# A nanobody against a heme NO-binding domain

A phenylalanine sat at the end of a helix, among charged neighbors and near a short threonine-to-proline stretch. This site belonged to a heme NO-binding domain-containing protein from Campylobacterales, and the binder was a 112-residue nanobody. All complexes described here were modeled, and all binding outcomes were predicted from them rather than measured.

Target sequence: MRGVIFTELFELIEDKFGFEMLDDIIVAAALPNDGAYAATGSYPFPELLSIVQQLHLHTQLPIETLLEVFGEYLFSRLLAHHPQFGDTDQLLDFLENVETYIHIEVKKLYPDAELPQFKIVSKDAQRFTFYYVCSKQLHHLAKGLITGASKHFHEPVEIAMTPQEDKSVLFVVTLA

Starting nanobody: EVQLVESGGGLVQAGGSLRLSCVASGIITDPGVMAWYRQPPGNERDWVATILDDQTFYADSVKGRFTVSRDNAKNTLYLQMNSLEPEDTATYYCWDPKRRIWGQGTLVTVSS

In silico complex, binder last:
Amino acid sequence: MRGVIFTELFELIEDKFGFEMLDDIIVAAALPNDGAYAATGSYPFPELLSIVQQLHLHTQLPIETLLEVFGEYLFSRLLAHHPQFGDTDQLLDFLENVETYIHIEVKKLYPDAELPQFKIVSKDAQRFTFYYVCSKQLHHLAKGLITGASKHFHEPVEIAMTPQEDKSVLFVVTLA
Amino acid sequence: EVQLVESGGGLVQAGGSLRLSCVASGIITDPGVMAWYRQPPGNERDWVATILDDQTFYADSVKGRFTVSRDNAKNTLYLQMNSLEPEDTATYYCWDPKRRIWGQGTLVTVSS
């Protein structure tokens, strides 16, 4: 994973939970680099998981909740660094095209990972349906990213996620 | 220096509603994370709901029935509980994860 995702997660923790919480999590996660991430570096995915697990243990908030919070935060940060993501006029059109942008940004942030696949089922003016295929159970992060996009476009949504027997997740994104 | 005080608990019949409040003493000037937990008699404390900025999250057991909200001007966290069931009987606590502060709790009893 690119070091920028770790530095963004640390900024989120500091902003929302405070300096003492961040320090406690870095100590408790027992990271090989003692939390010294460079934004341009590449680091193992399990280290991100360790930080999130320590945040869960210290805040007592569910991991799914923390991933959704992080996804929304991360979208606002990605948009600030990549203004071209805002060139689309409407949320569901953006989401339909997002496979290319998400894959590009995940390759930058996550160079050695298998990328999630978005298998589009249907799209109309009010609803976008797709299967999310990811072995790392990042569908709550993906929901957070979609929520962040929804706020950027000022188009409120309801997002339904239904786990499938093949470990994919069916997403139904409906304009509210 | 900051204290959390819950109120609004009581006895209610199944299908009824209650609104819990959690008032923070002292000045809380930044948007924060706040949560509701509950402890059923003889059991561990369970997560119920979280509010962070404008985002809300719910345990599956309460989704659609409970609503968490906040009035920042009054430093007050709310839990609107509708369609109450006997399984909702518990002491309800508010939790400030940033400051790691629990409230004293307010008892909710739902009769069948």
């Amino acid at each position: 994973m690119r070091g920028v995702i770790f530095t963004e997660l640390f900024e989120l923790i500091e902003d929302k939970f405070g300096f003492e919480m961040l320090d406690d999590i870095i100590v408790a996660a027992a990271l090989p680099n003692d939390g010294a991430y460079a934004a341009t570096g590449s680091y193992p995915f399990p280290e991100l998981l360790s930080i999130v697990q320590q945040l869960h243990l210290h805040t007592q908030l569910p991991i799914e909740t923390l991933l959704e919070v992080f996804g929304e935060y991360l979208f606002s940060r990605l948009l600030a660094h990549h203004p071209q993501f805002g060139d689309t006029d409407q949320l569901l059109d953006f989401l339909e095209n997002v496979e290319t942008y998400i894959h590009i940004e995940v390759k930058k942030l996550y160079p050695d990972a298998e990328l999630p696949q978005f298998k589009i089922v249907s799209k109309d003016a009010q609803r976008f349906t797709f299967y999310y295929v990811c072995s790392k159970q990042l569908h709550h992060l993906a929901k957070g990213l979609i929520t962040g996009a929804s706020k950027h476009f000022h188009e409120p949504v309801e997002i339904a996620m239904t786990p499938q027997e093949d470990k994919s997740v069916l997403f139904v994104v409906t304009l509210a | 220096e900051v204290q959390l005080v819950e109120s609004g608990g009581g006895l209610v019949q199944a299908g009824g509603s209650l609104r819990l409040s959690c008032v923070a003493s002292g000045i809380i000037t930044d948007p924060g994370v706040m949560a509701w937990y509950r402890q059923p008699p003889g059991n561990e404390r369970d997560w119920v709901a979280t509010i962070l900025d404008d985002q809300t999250f719910y345990a599956d057991s309460v989704k659609g029935r409970f609503t968490v909200s906040r009035d920042n001007a009054k430093n007050t966290l709310y839990l609107q509980m509708n369609s109450l069931e006997p399984e909702d009987t518990a002491t309800y606590y508010c939790w400030d994860p940033k400051r790691r502060i629990w409230g004293q709790g307010t008892l909710v009893t739902v009769s069948s």

Numbering ran sequentially along each chain, not by an antibody scheme. Every swap was made in the binder, on the best design so far, called the incumbent.

## CDR2 and the helix from T65 to E72

The predicted outcome of A35V with F57Y was a large loss of binding. Binder A35 had grazed target L61, while binder F57 lay against target T65, E68 and V69. An added hydroxyl or a bulkier valine may have crowded these surfaces, but no reliable pose emerged to show it.

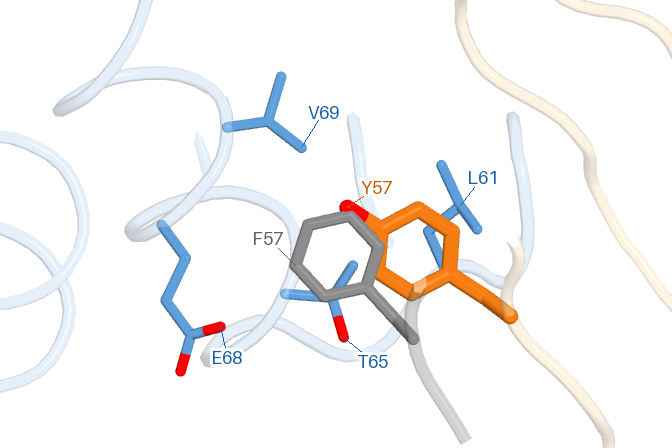
F57Y near target L61, T65, E68 and V69, with the old side chain gray, the new one orange and target residues blue. Each close-up shows one of several predicted models, with close polar atoms joined by dashes; the text counts only contacts that most of the models share.

The design with V33L, D53Y and F57M, set against the incumbent, was a far weaker binder in prediction. Binder V33 had touched target F17, and binder D53 had formed a salt bridge with target K16. Tyrosine could not supply that charge, and methionine removed the ring at 57, though the uncertain pose left the cause open.

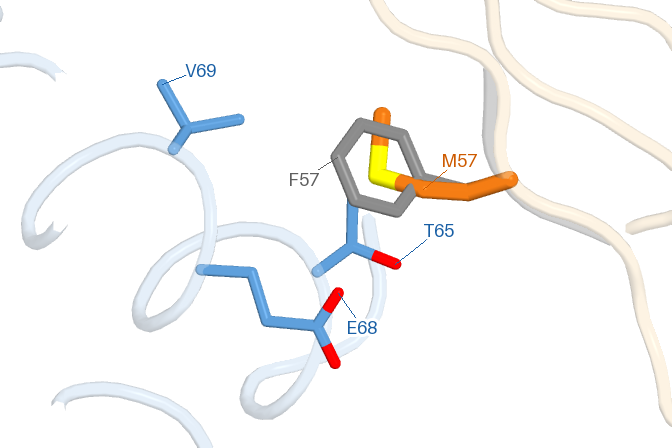
F57M, laid onto the earlier design's pose, beside target T65, E68 and V69.

With Q55R and P97I made, the nanobody was expected to bind better, and this design became the incumbent. Binder Q55 had hydrogen-bonded to target E72; arginine formed a salt bridge there and also reached target V69, plausibly suiting an acidic helix with a nonpolar patch. Binder I97 kept proline's contact with target F17 but not those with T59 and L61. The whole pose shifted, costing binder Y37 its hydrogen bond to target Q60, so neither swap could be credited alone.

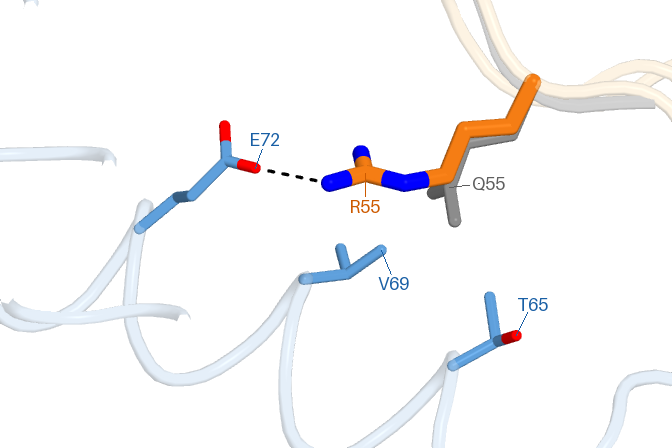
Q55R near target T65, V69 and E72, with the old binder laid onto the new pose.

## Target T59 to P62 and the surface around M21

For F57N with R99N, the prediction in a word was better, and both swaps were carried forward. In the shifted pose, binder F57 had rested on target L61, P62 and T65. Asparagine stayed against P62 and hydrogen-bonded to the backbone of target Q60, while binder T50 gained a bond to the backbone of target T59. Small polar groups seemed to suit this exposed main chain. Binder position 99 had no lasting contact before or after, although an indirect contribution remained possible.

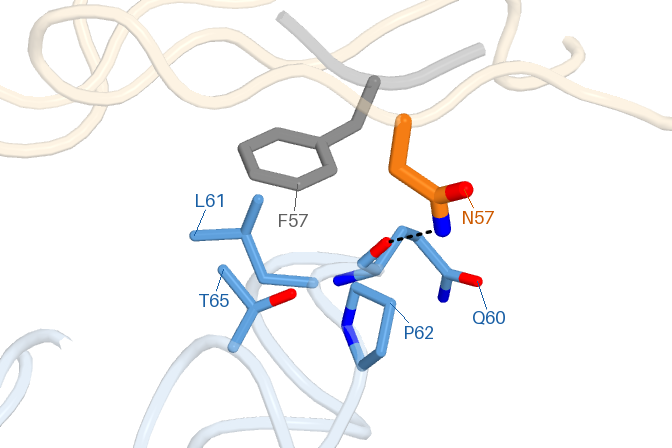
F57N beside target Q60, L61, P62 and T65.

Predicted binding after I28D, P31L and I97E was stronger, making this design the incumbent. Binder positions 28 and 31 made no persistent contact in either form. Binder I97 had by now only brushed target F17 and M21, whereas glutamate settled against M21, presumably through its methylene groups. Binder T50 also closed on target T59, and binder K98 on target D15 and G18. The benefit may have come from this closer fit as a whole.

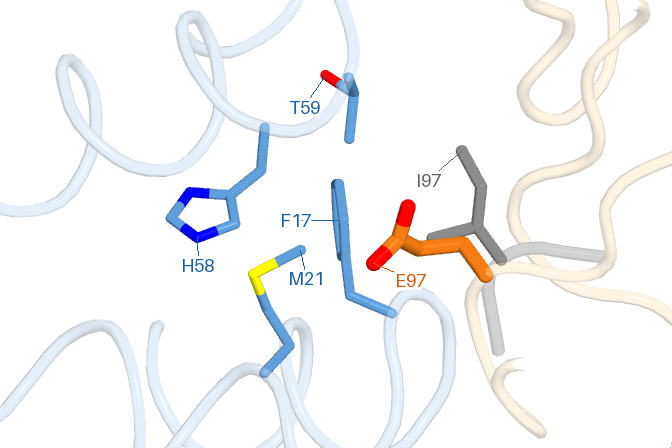
I97E among target F17, M21, H58 and T59.

## CDR3 and the stretch from D15 to D24

The computed outcome of E97T with K98S was a loss of binding. Binder T97 only skimmed target F17 and M21. Binder K98 had hydrogen-bonded to the backbone of target D15 and lain along D15, F17 and G18, but serine retained only F17. Both replacements were probably too short.

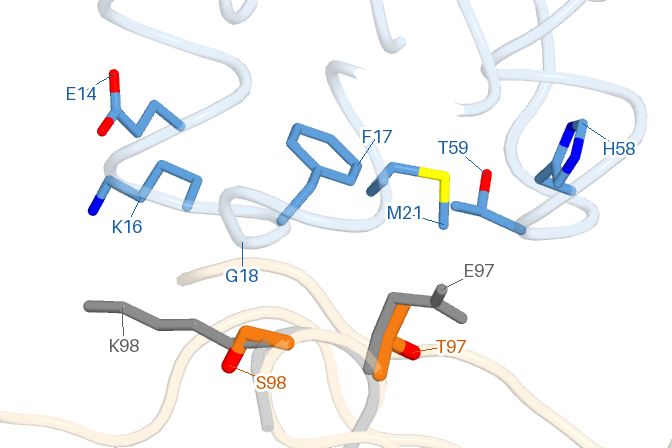
K98S and E97T near target F17, G18 and M21.

Compared with the incumbent, the design carrying R55T, K98R and R100S was predicted to be a much weaker binder, and it had no dependable pose. In the incumbent, binder R55 formed its salt bridge with target E68, and binder R100 paired with target E20 and D24. Removing both cations plausibly outweighed keeping a positive charge at binder position 98.

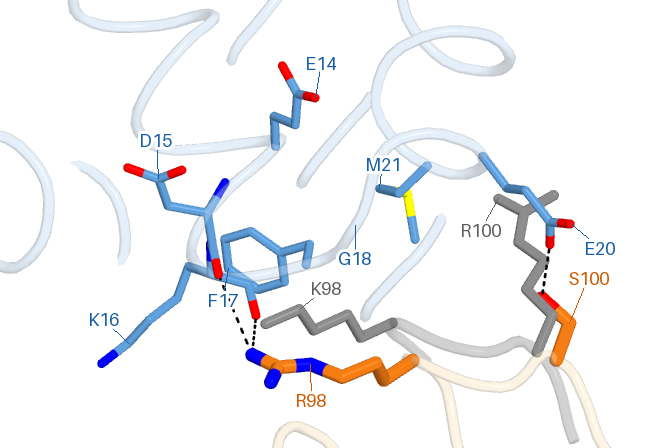
K98R and R100S near target D15, F17, G18 and E20.

## Central contacts at K16, F17 and T59

Given T50V and R100L, the nanobody was expected to bind far worse. Valine resembled threonine in shape but lacked the hydroxyl suited to the backbone of target T59, and leucine could not pair with target E20 or D24. The model could not place this design with confidence, so either loss might have been responsible.

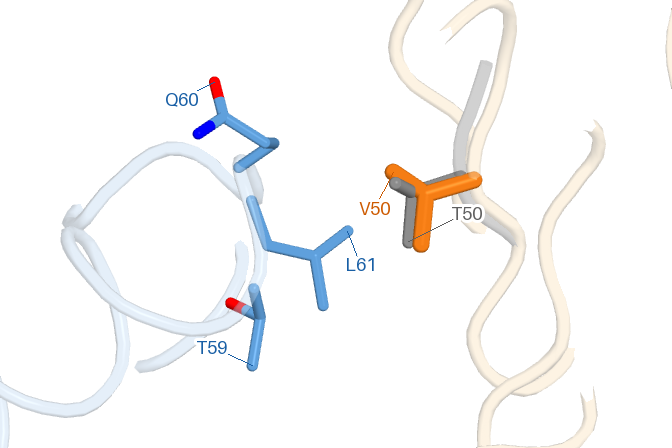
T50V beside target T59, Q60 and L61.

The modeled verdict on V33W, N57I and E97M was worse. Binder V33 had touched target F17 and T59, and its backbone had hydrogen-bonded to that of target K16. Tryptophan contacted K16, F17 and V69 without that bond. Binder I57 traded the bond to target Q60 for nonpolar contact, binder M97 met target F17 instead of M21, and binder T50 lost its hold on target T59. Added hydrophobic bulk apparently did not repay the missing backbone bonds.

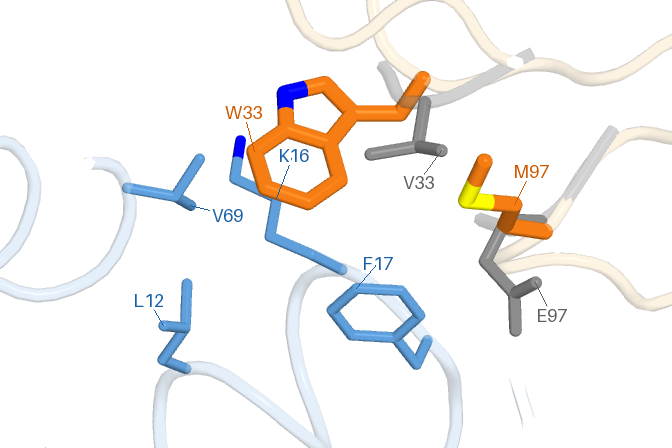
V33W and E97M with target L12, K16, F17 and V69, the old binder laid onto the new pose.

After T50I and L52M, computed binding was much weaker. Binder I50 still touched target L61 but neither bonded to nor rested on T59. Binder M52 kept leucine's contacts with target F17, L61 and V69 while losing K16. As with valine, the missing hydroxyl at 50 was a reasonable suspect.

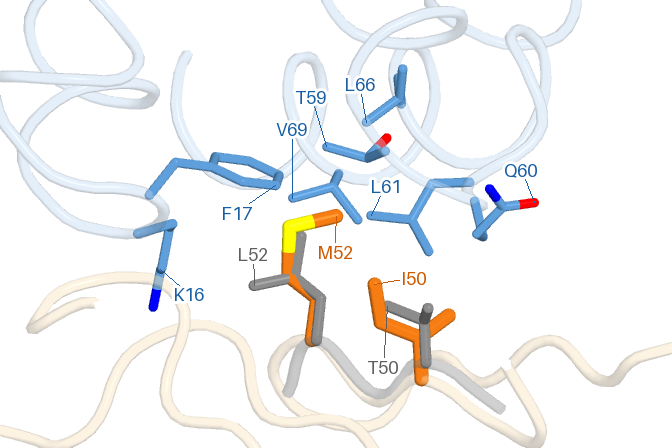
L52M and T50I among target K16, F17, T59, L61 and V69.

G32A, L52W and D53T together brought a large predicted loss. Binder W52 reached further than leucine, adding target L12 and L66. However, binder T53 gave up the salt bridge to target K16, binder A32 made no lasting contact, and binder V33 lost its backbone bond to K16. The large ring may have wedged the partners out of register, or the lost charge may have dominated.

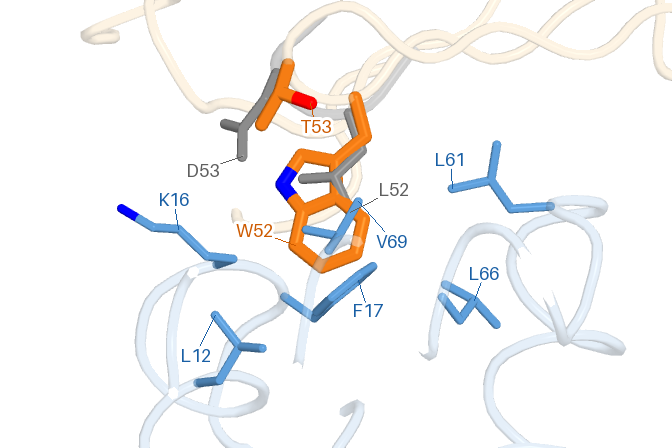
L52W and D53T near target L12, K16, F17, L66 and V69.

## Polar contacts around the rim

The design with N57L and K98N was modeled as a far weaker binder than the incumbent. Binder L57 lay on target L61, P62 and T65 without bonding to Q60, and binder T50 again came away from target T59. Binder N98 touched only target F17, losing the bond to D15. Backbone bonds thus disappeared on both sides of the site, a likely cause of the decline.

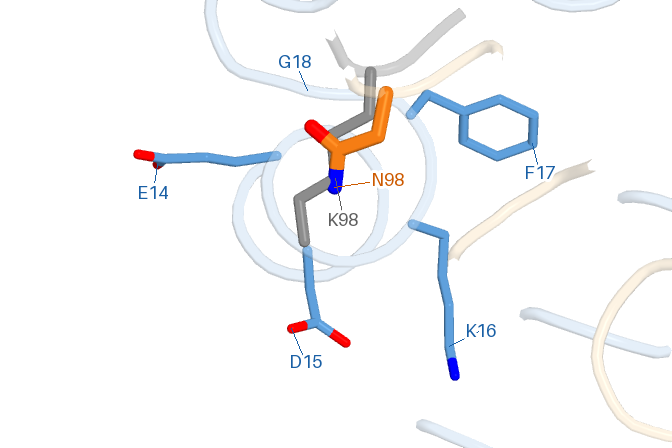
K98N beside target D15, K16, F17 and G18.

With D53F, R55K and R100I in place, the nanobody was predicted to bind far worse, and no trustworthy pose was found. Lysine preserved the charge at binder position 55, but the other swaps removed the ionic partners of target K16, E20 and D24, which nonpolar side chains could not replace.

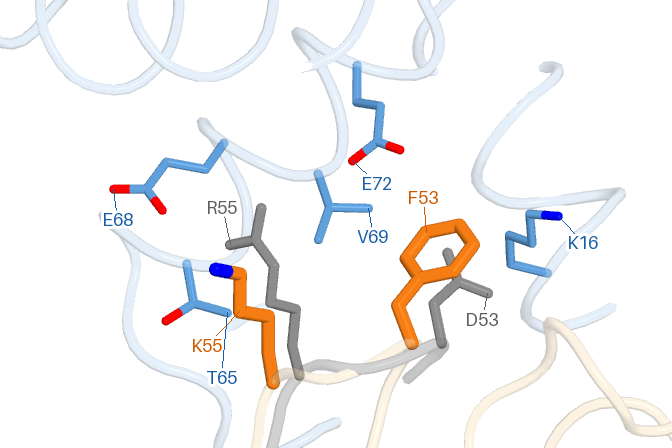
R55K and D53F near target K16, E68 and E72.

For G32A with R100K, the forecast in a word was worse. Binder K100 still touched target E20 but formed neither of arginine's salt bridges, suggesting that the reach and shape of the guanidinium group mattered beyond charge. Binder A32 pressed on target K16, and, as in the earlier design with this alanine, binder V33 lost its backbone bond there.

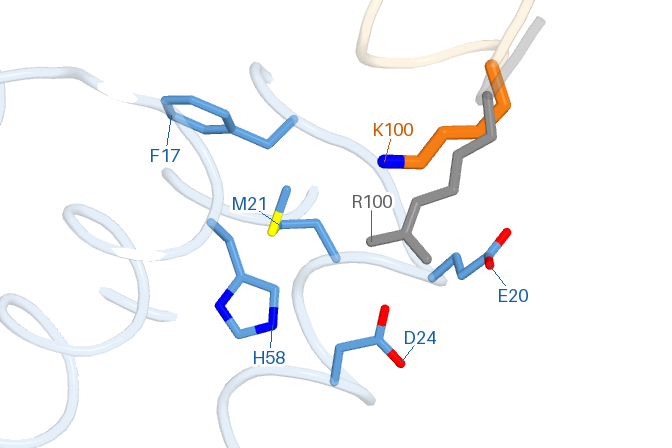
R100K near target E20, M21 and D24.

Expected binding after N57H and E97I was weaker. Binder H57, though polar, rested on target L61 and P62 without bonding to Q60, which pointed to geometry as well as polarity. Restoring isoleucine at binder position 97 left only glancing contact with target F17 and M21, and binder K98 and T50 lost their packing on target D15 and T59, respectively.

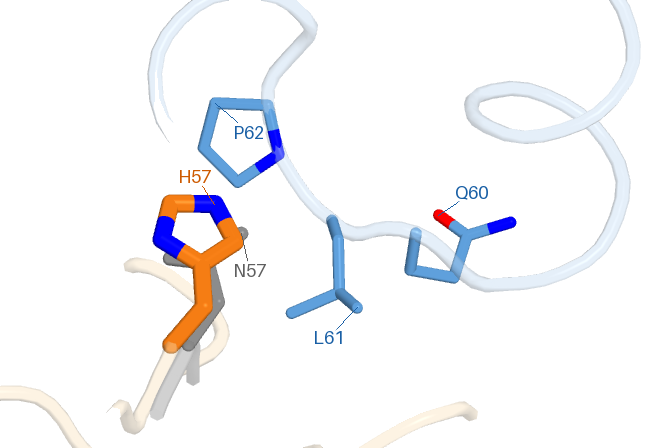
N57H beside target Q60, L61 and P62.

The predicted outcome of G32S with K98Q was a loss of binding. Binder S32 grazed target K16 much as glycine had. Binder Q98 kept the bond to the backbone of target D15 and the contacts with F17 and G18, losing only its packing on D15. These modest changes explained little, though the lost positive charge or glycine's flexibility may have mattered.

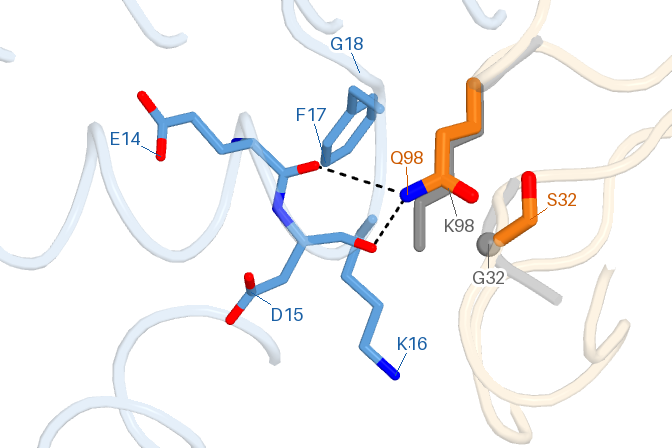
K98Q and G32S near target D15, K16, F17 and G18.

## What the site asked of a binder

The best design carried I28D, P31L, Q55R, F57N, R99N and glutamate at 97, reached by way of isoleucine. It was predicted to bind far better than the start, with a confidently modeled interface.

Final nanobody: EVQLVESGGGLVQAGGSLRLSCVASGIDTDLGVMAWYRQPPGNERDWVATILDDRTNYADSVKGRFTVSRDNAKNTLYLQMNSLEPEDTATYYCWDEKNRIWGQGTLVTVSS

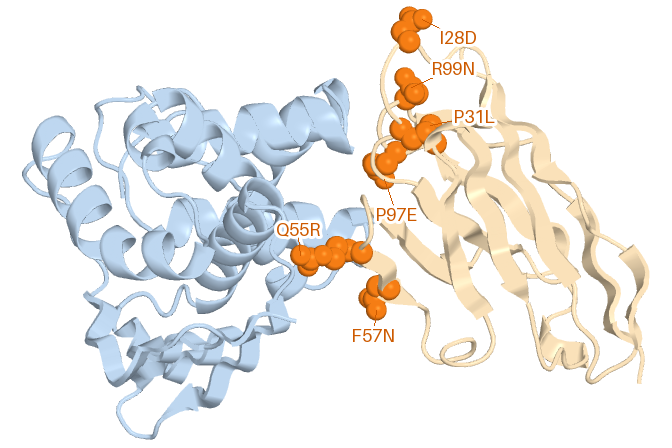
The final complex, with the target pale blue, the binder pale orange and side chains that differ from the start as orange spheres.

Because swaps always came in groups, the preferences at single positions remained inferences. At the center, the predictions favored moderate nonpolar side chains, binder V33 and L52, against target F17, with L52 also covering target L61 and V69 and binder W47 resting on target Q60. They favored hydrogen bonds to the target's backbone: binder T50 to T59, N57 to Q60, K98 to D15, and the main chain of V33 to K16.

At the rim, they favored binder D53 opposite target K16, binder R55 opposite target E68, and binder R100 opposite target E20 and D24, with binder E97 lying on target M21. They disfavored designs that put tryptophan at the center, replaced binder G32, shortened binder K98, or exchanged these hydrogen bonds and salt bridges for hydrophobic bulk.